Q: The target is a DUF4913 domain-containing protein from Micrococcales, and the binder is a 65-residue minibinder.

Target: MTGRGGMLPDEFAPGPVNWNELGPGQAAEQWCTLDAWVTWLRRAYGISTLEIPPFWHRHDELVWELSALHQHWLACYGDGASLSAPLQWHRDFREARQRLREWVSACGTAATSDRPTLVPTWPGDQNDGVDAGPDRILTDRDEDFRATVNADVAYRDAVLAATVTTLDEDGA

Starting binder: MKKYQALILADAAELITLNAFKVLKIILGRRGFDSEEIKEAIKQGADEAAAFFKKLKEAIEKSDQ

Computed backbone of the complex, before any changes:
Amino acid sequence: MTGRGGMLPDEFAPGPVNWNELGPGQAAEQWCTLDAWVTWLRRAYGISTLEIPPFWHRHDELVWELSALHQHWLACYGDGASLSAPLQWHRDFREARQRLREWVSACGTAATSDRPTLVPTWPGDQNDGVDAGPDRILTDRDEDFRATVNADVAYRDAVLAATVTTLDEDGA
Amino acid sequence: MKKYQALILADAAELITLNAFKVLKIILGRRGFDSEEIKEAIKQGADEAAAFFKKLKEAIEKSDQ
Repeated sequence: MTGRGGMLPDEFAPGPVNWNELGPGQAAEQWCTLDAWVTWLRRAYGISTLEIPPFWHRHDELVWELSALHQHWLACYGDGASLSAPLQWHRDFREARQRLREWVSACGTAATSDRPTLVPTWPGDQNDGVDAGPDRILTDRDEDFRATVNADVAYRDAVLAATVTTLDEDGA
Repeated sequence: MKKYQALILADAAELITLNAFKVLKIILGRRGFDSEEIKEAIKQGADEAAAFFKKLKEAIEKSDQ
């Protein structure tokens, strides 16, 4: 007699998303899922661009914050959640909105313009520090989102390809 | 799902697939499987995949979504 496995957790049991560990296909799916949820959230709660700007996808601090908030929401509204879980999510959401305002102010992204992220160098870094360039006026958010995701997926795929070719060299 | 999100998924699949042909060529070449027939077969497969994704994305663009 063969037993039956339970449902896999990816659709019914949300968990933390570590963006550093996603493969290229997983990243494409996470980007689209997060974008759909953020789009719903900002409309449902009337959230201003001072908290969720259209180019949030260009800033890791916004992406990681919103991704965590999304996973928390899935858990608090998922099957088996306690009756009080949505209240806890709303308390945490209020605090997340305060942090989002602080992040948005610090990184300089706004309703129609975006300040590229400048990564400070530490002494001894081998990187020259790429000039981040001037603020950009952006006119098509969805096209910009698509280009950003394509670049991220391409990077992750290149890392995976390098890993595969390295394992082949070792005779694995 | 919005049209641009469907295009994102198609773009991702295309990037992964075409890079897989490049990796395959590298690995087979290292192992001595690099005849002109093998290299041409890999190139033809990559070209056909690119054509497939071009058609797929055109169909997504034309959808009534």

How does this design sit on the target?

A: The structures and binding changes here are all computed predictions, not laboratory measurements. The binder's first helix lies along a largely helical surface. Near its start, binder Y4, Q5, I8 and L9 meet a patch around target C32, D35 and F145, while binder D11 pairs with target R146. Midway, binder L15 and N19 meet target A154 and D157. At the far end, binder I27, R30 and R31 gather around target D168. The second helix stays mostly clear.

Q: Taking that design as the reference, what does the binder swap A46R do?

A: It is about level by the score, so the reference stays. Position 46 is in the second helix, and neither alanine nor arginine keeps a steady contact with the target.

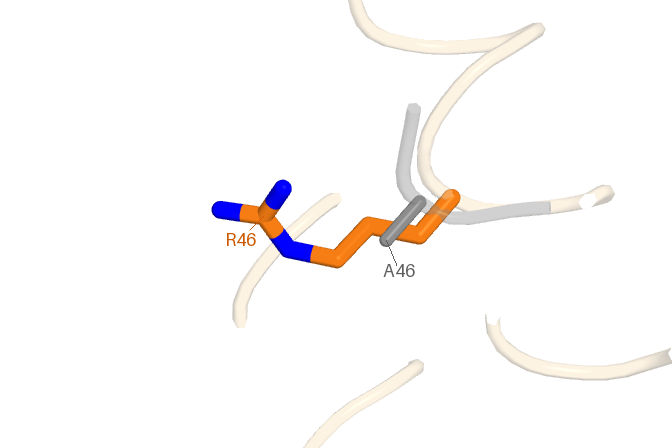
Binder swap A46R, with the old side chain gray and the new one orange; target residues, blue in close-ups, are too distant to appear here. Here and below, any dashes link polar atoms that lie close in one sampled model; a bond that most other predictions lack is treated as absent in the text.

Q: What about Q5H/K22D/R30N?

A: This mutant is far inferior by the score. In the reference, binder Q5 hydrogen-bonds to target D35, and binder K22 has no steady partner. Binder R30 forms salt bridges with target D168 and E169 and a hydrogen bond to the backbone of T165. The mutant cannot be placed reliably. Losing positive charge near an acidic surface might matter, but no swap is isolated.

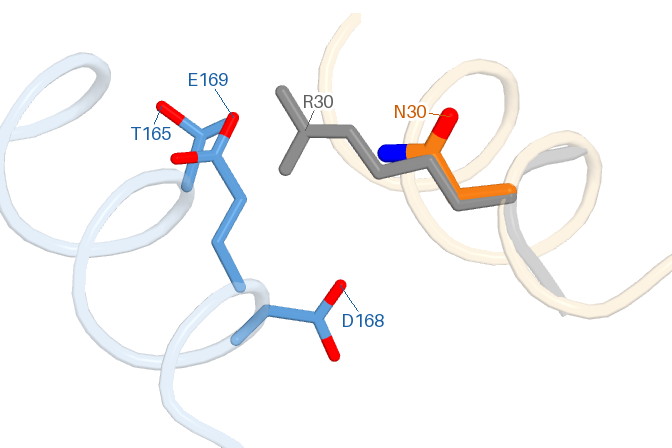
R30N overlaid on the reference pose, beside target T165, D168 and E169.

Q: And R30Y alone?

A: It is predicted to diminish binding. A flexible, charged side chain beside target D168 and E169 becomes a neutral aromatic one. The resulting pose is uncertain, so it is unclear whether the ring's bulk or the lost contacts matter more.

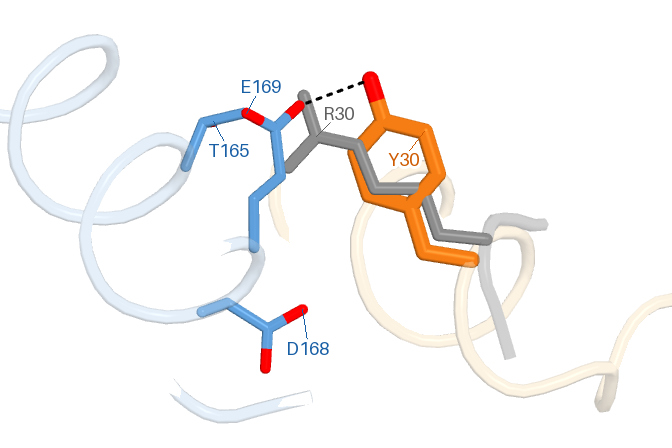
R30Y with target T165, D168 and E169.

Q: How does L7E/I8G/R30K fare?

A: By the score it is inferior, and its placement is unresolved. Binder L7 normally rests against target R146, and binder I8 nestles among target C32, F145, R146 and V149. Glycine removes that hydrophobic filling and tends to loosen helices. That is a plausible cause, though the other swaps may contribute, even with lysine preserving the charge at 30.

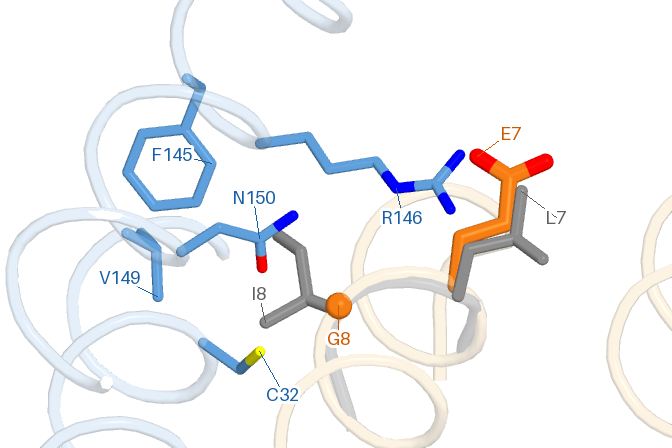
I8G and L7E on the reference pose, with target C32, F145, R146 and V149.

Q: What happens with L7D/N19Y/E61Y?

A: These swaps are predicted to diminish binding. They replace the leucine against target R146, the asparagine that hydrogen-bonds to target D157, and a second-helix glutamate that only grazes R146. Tyrosine may be too large to reproduce the asparagine's bond, but there is no dependable pose to confirm it.

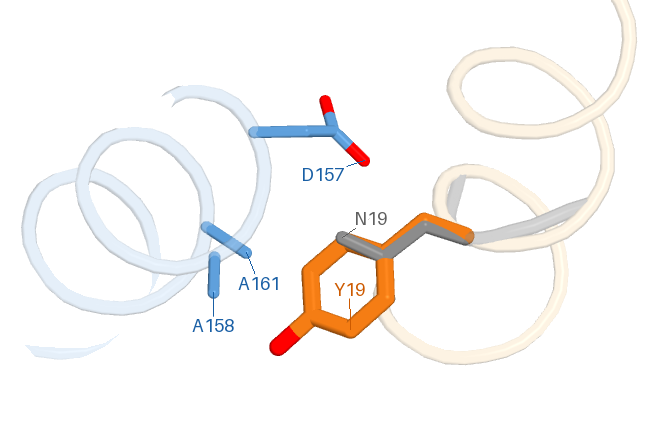
N19Y superimposed on the reference pose, near target D157, A158 and A161.

Q: What does Y4W/I8K/R30I give?

A: A far inferior design by the score, with no clear docking position. Binder Y4 hydrogen-bonds to target D35 and R141 while lying against D142 and F145. Tryptophan lacks its hydroxyl, lysine brings charge to the largely hydrophobic site around position 8, and isoleucine cannot form the salt bridges at 30. Any of these could contribute.

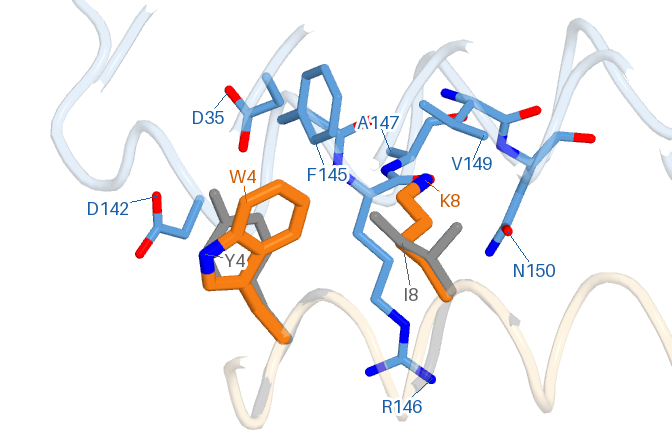
I8K and Y4W on the reference pose, with target D35, D142, F145, R146 and V149.

Q: How about I8V/I26L/I27R?

A: Predicted binding is essentially unchanged, and the reference stays. Binder V8 still meets target C32, R146 and V149 but no longer F145. Binder R27 trades packing against target D168 for a salt bridge, and position 26 loses a faint touch on target T165. Binder Q5 and V23 also lose their packing against target C32 and A161. Gains and losses may cancel, or each may be small.

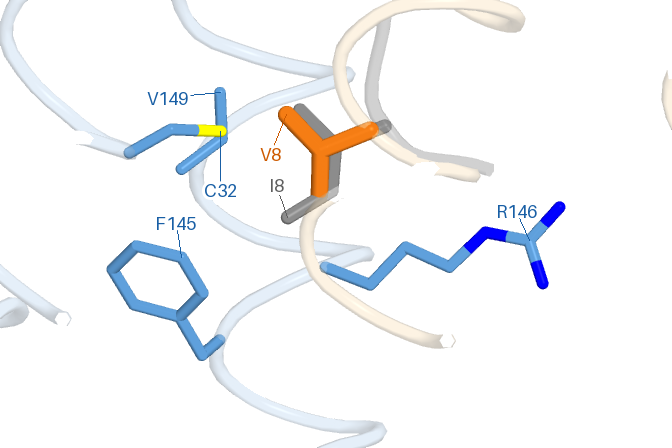
I8V among target C32, F145, R146 and V149.

Q: And Q5H/R30N/K55E?

A: It is superior by the score and becomes the reference. Binder H5 keeps the hydrogen bond to target D35 and extends its packing from C32 to D35 and A36. Binder N30 merely brushes target D168, so the old salt bridges are dispensable here. Position 55, in the second helix, has no steady contact either way.

The histidine ring's broader fit may help. Yet Q5H/R30N also appears in the far inferior mutant with K22D, which suggests that K22D is harmful, K55E is helpful, or both.

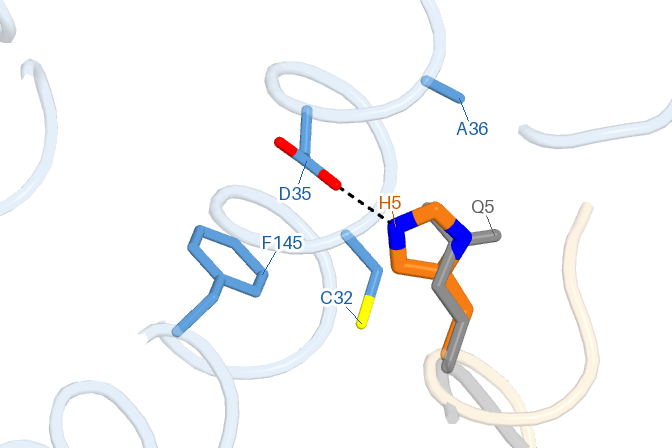
Q5H with target C32, D35, A36 and F145.

Q: From this reference, what does H5R do?

A: It is comparable by the score, so histidine stays. Arginine covers the same target residues, C32, D35 and A36, and makes a salt bridge with D35, while binder A12 loses its packing against target V153. The added charge pair brings no evident net gain.

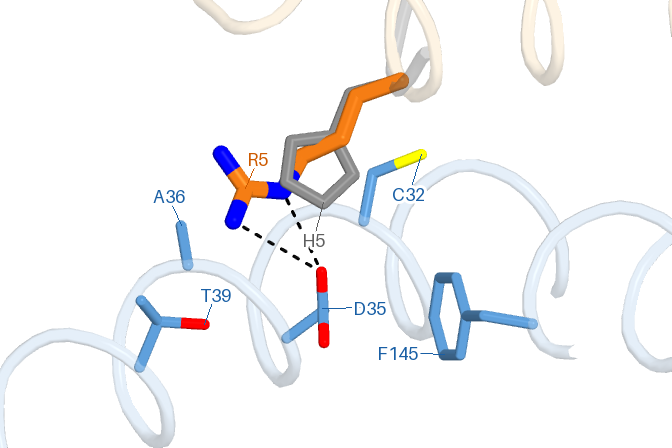
H5R beside target C32, D35, A36 and T39.

Q: What about I26K/F33L/A41E?

A: This mutant is predicted to boost binding, and all three swaps carry forward. Binder K26 lies against target T165, where isoleucine has no steady contact in the preceding reference. Lysine's reach and charge may suit this acidic end of the site. Loop position 33 and second-helix position 41 stay off the target, but could contribute through the binder's fold.

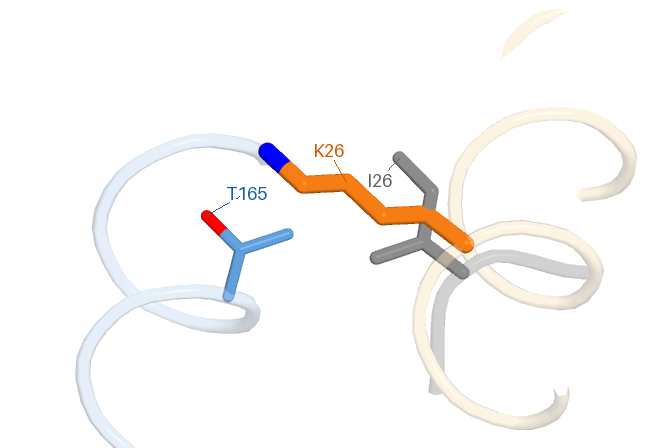
I26K next to target T165.

Q: How does I8H compare?

A: It is far inferior by the score, and the binder has no reliable placement. This single swap shows that position 8 is sensitive. The site lined by target C32, F145, R146 and V149 probably suits a branched hydrocarbon much better than a flat, polar ring.

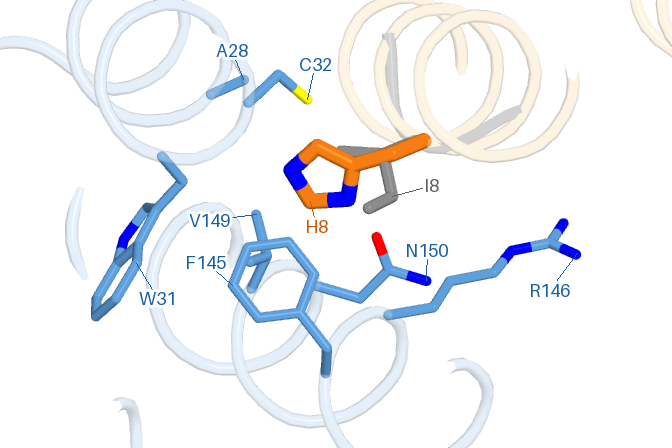
I8H overlaid on the reference pose, amid target W31, C32, F145, R146 and V149.

Q: And I8R/L9R/L15G?

A: It is predicted to diminish binding sharply. Besides I8, it removes binder L9 from against target A28 and C32, and binder L15 from against target A154 and D157. The new contacts are uncertain, but long charged side chains and a glycine are probably poor substitutes for this hydrophobic stripe.

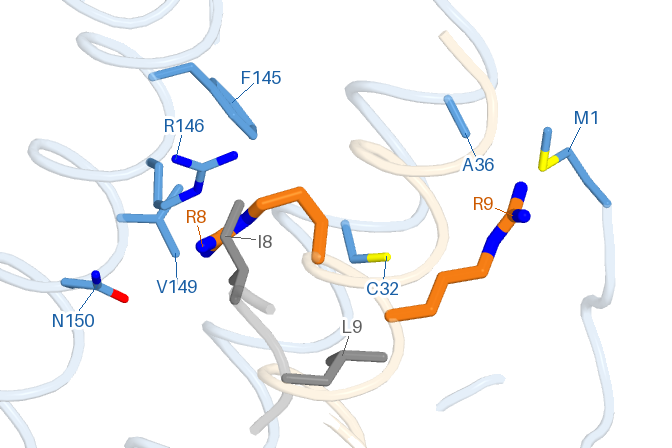
I8R and L9R with target C32, A36, F145, R146 and V149.

Q: What comes of H5S/R31K/K57M?

A: The mutant is far inferior by the score, without a trustworthy pose. Serine may be too short to span target C32, D35 and A36, and lysine may not reproduce binder R31's salt bridge to target D168. K57M removes a positive charge near target R146, but any relief fails to rescue the combination.

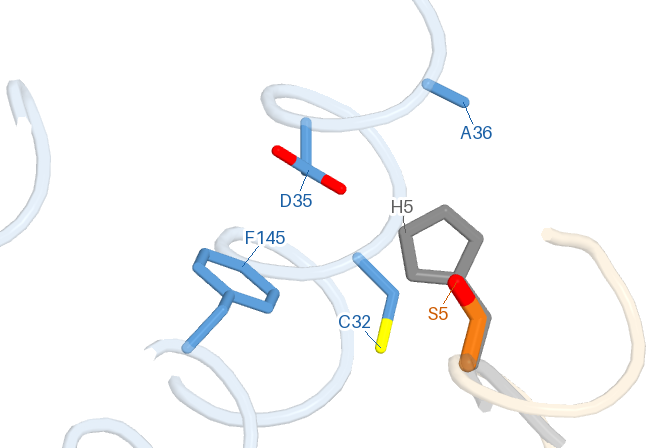
H5S on the reference pose, with target C32, D35, A36 and F145.

Q: What about Y4R/I27R/K62E?

A: These swaps are predicted to diminish binding greatly, leaving the arrangement unresolved. Y4R is the likeliest cause, since it removes the ring against target F145 and the hydroxyl near D35 and R141. Binder K62 has no steady contact, and I27R is tolerated in an earlier combination, though on a different reference.

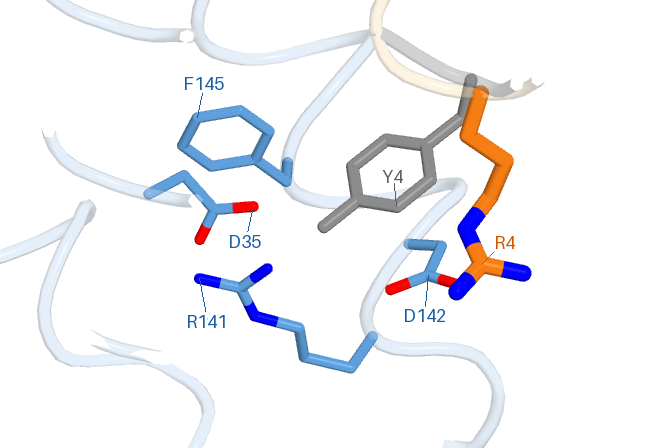
Y4R superimposed on the reference pose, with target D35, R141, D142 and F145.

Q: How does D11Y/I27R/E61Y do?

A: By the score it is far inferior. Binder D11 normally makes a salt bridge with target R146 and a hydrogen bond to N150, and tyrosine cannot supply that charge. This may explain the drop, but the mutant's pose is uncertain, and the swaps near target D168 and R146 could share responsibility.

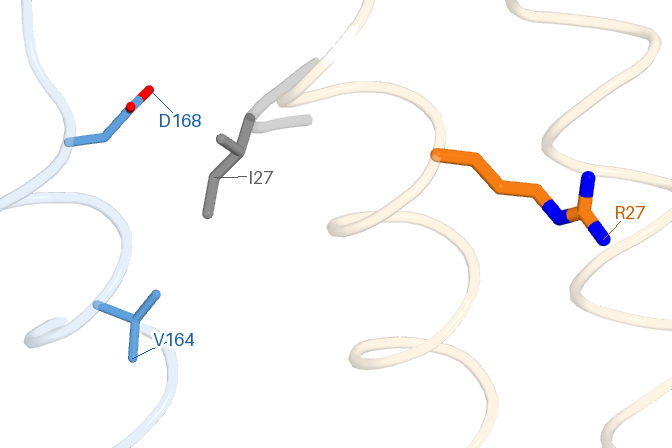
I27R on the reference pose, near target V164 and D168.

Q: And I8V/D11M/K57R?

A: It is predicted to diminish binding severely, with no convincing placement. Valine at 8 is tolerated in an earlier mutant, and K57R preserves the positive charge near target R146. Suspicion therefore falls on losing the aspartate's bonds to target R146 and N150, although D11M is not isolated.

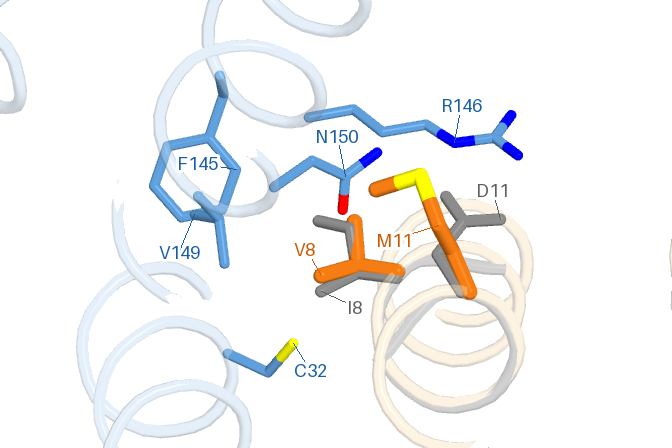
I8V and D11M overlaid on the reference pose, with target C32, F145, R146, V149 and N150.

Q: What does A46R do on the current reference?

A: Here it is superior by the score and joins the reference. Neither side chain has a steady target contact, so the contacts explain neither the gain nor why the same swap is neutral in the starting design.

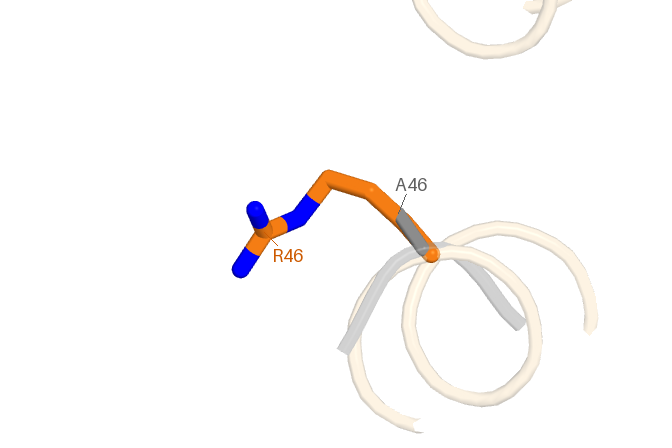
A46R, with no target residue near enough to draw.

Q: What about L15N?

A: The swap is predicted to diminish binding. Leucine lies against target A154 and D157, whereas asparagine only skims D157. The middle of the helix seems to benefit from a nonpolar side chain long enough to cover that surface.

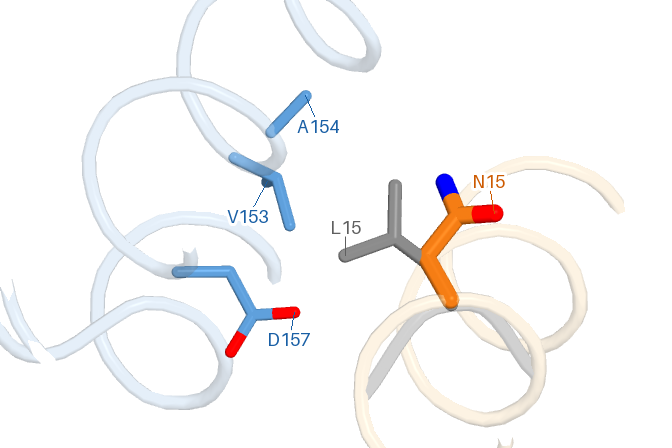
L15N with target V153, A154 and D157.

Q: And L7A/L15V/I27Q?

A: This mutant is far inferior by the score. Binder A7 still meets target R146, binder V15 still meets target A154 and D157, and binder E61 gains a salt bridge to target R146. Binder Q27, however, only grazes target V164 and D168, losing isoleucine's packing against D168. Thinner hydrophobic coverage may add up, but the contacts only partly explain so large a drop.

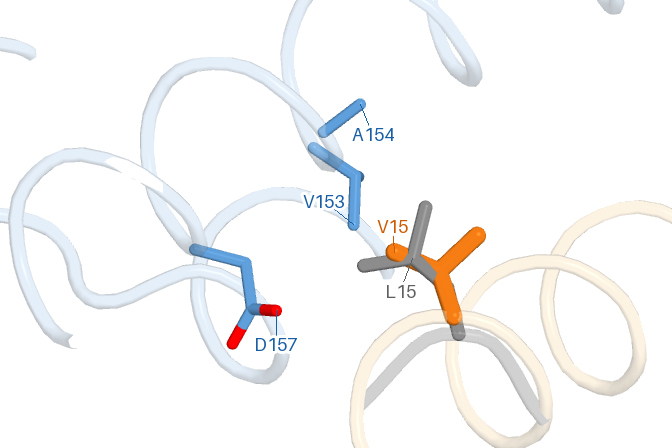
L15V beside target V153, A154 and D157.

Q: Which design is best overall?

A: The one carrying Q5H/I26K/R30N/F33L/A41E/A46R/K55E. It is far superior to the start by the score, and its interface is confidently predicted.

Final binder: MKKYHALILADAAELITLNAFKVLKKILGNRGLDSEEIKEEIKQGRDEAAAFFKELKEAIEKSDQ

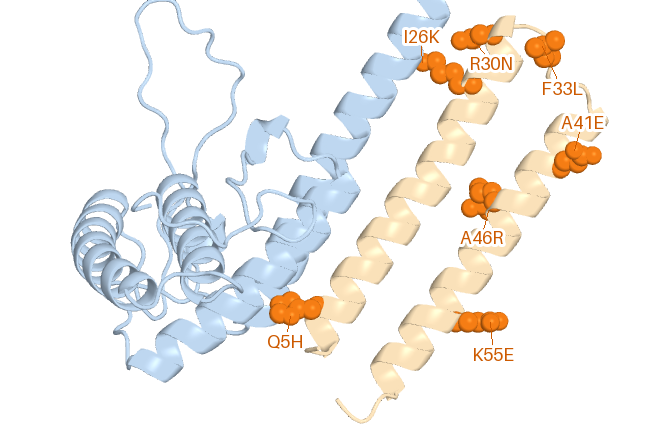
The final complex, with the target pale blue, the binder pale orange and side chains that differ from the start as orange spheres.

Q: What does this target want from a binder?

A: The predictions favor a long helix with a hydrophobic stripe flanked by polar contacts. Single swaps give the clearest evidence: isoleucine over histidine at binder position 8, facing target C32, F145 and V149, and leucine over asparagine at 15, facing target A154 and D157.

Combined swaps suggest keeping binder Y4 for its ring and hydroxyl, D11 for its charge against target R146, and the leucines at 7 and 9. Histidine or arginine suits position 5, beside target D35. Farther along, the favored design has binder N19 at target D157, binder K26 at target T165, and binder I27 and R31 at target D168.

The predictions disfavor polar residues or glycine at 8, tyrosine at 30, and weakening several hydrophobic contacts together. An extra salt bridge is no guarantee of stronger predicted binding, and a swap away from the interface can matter in one design yet be neutral in another.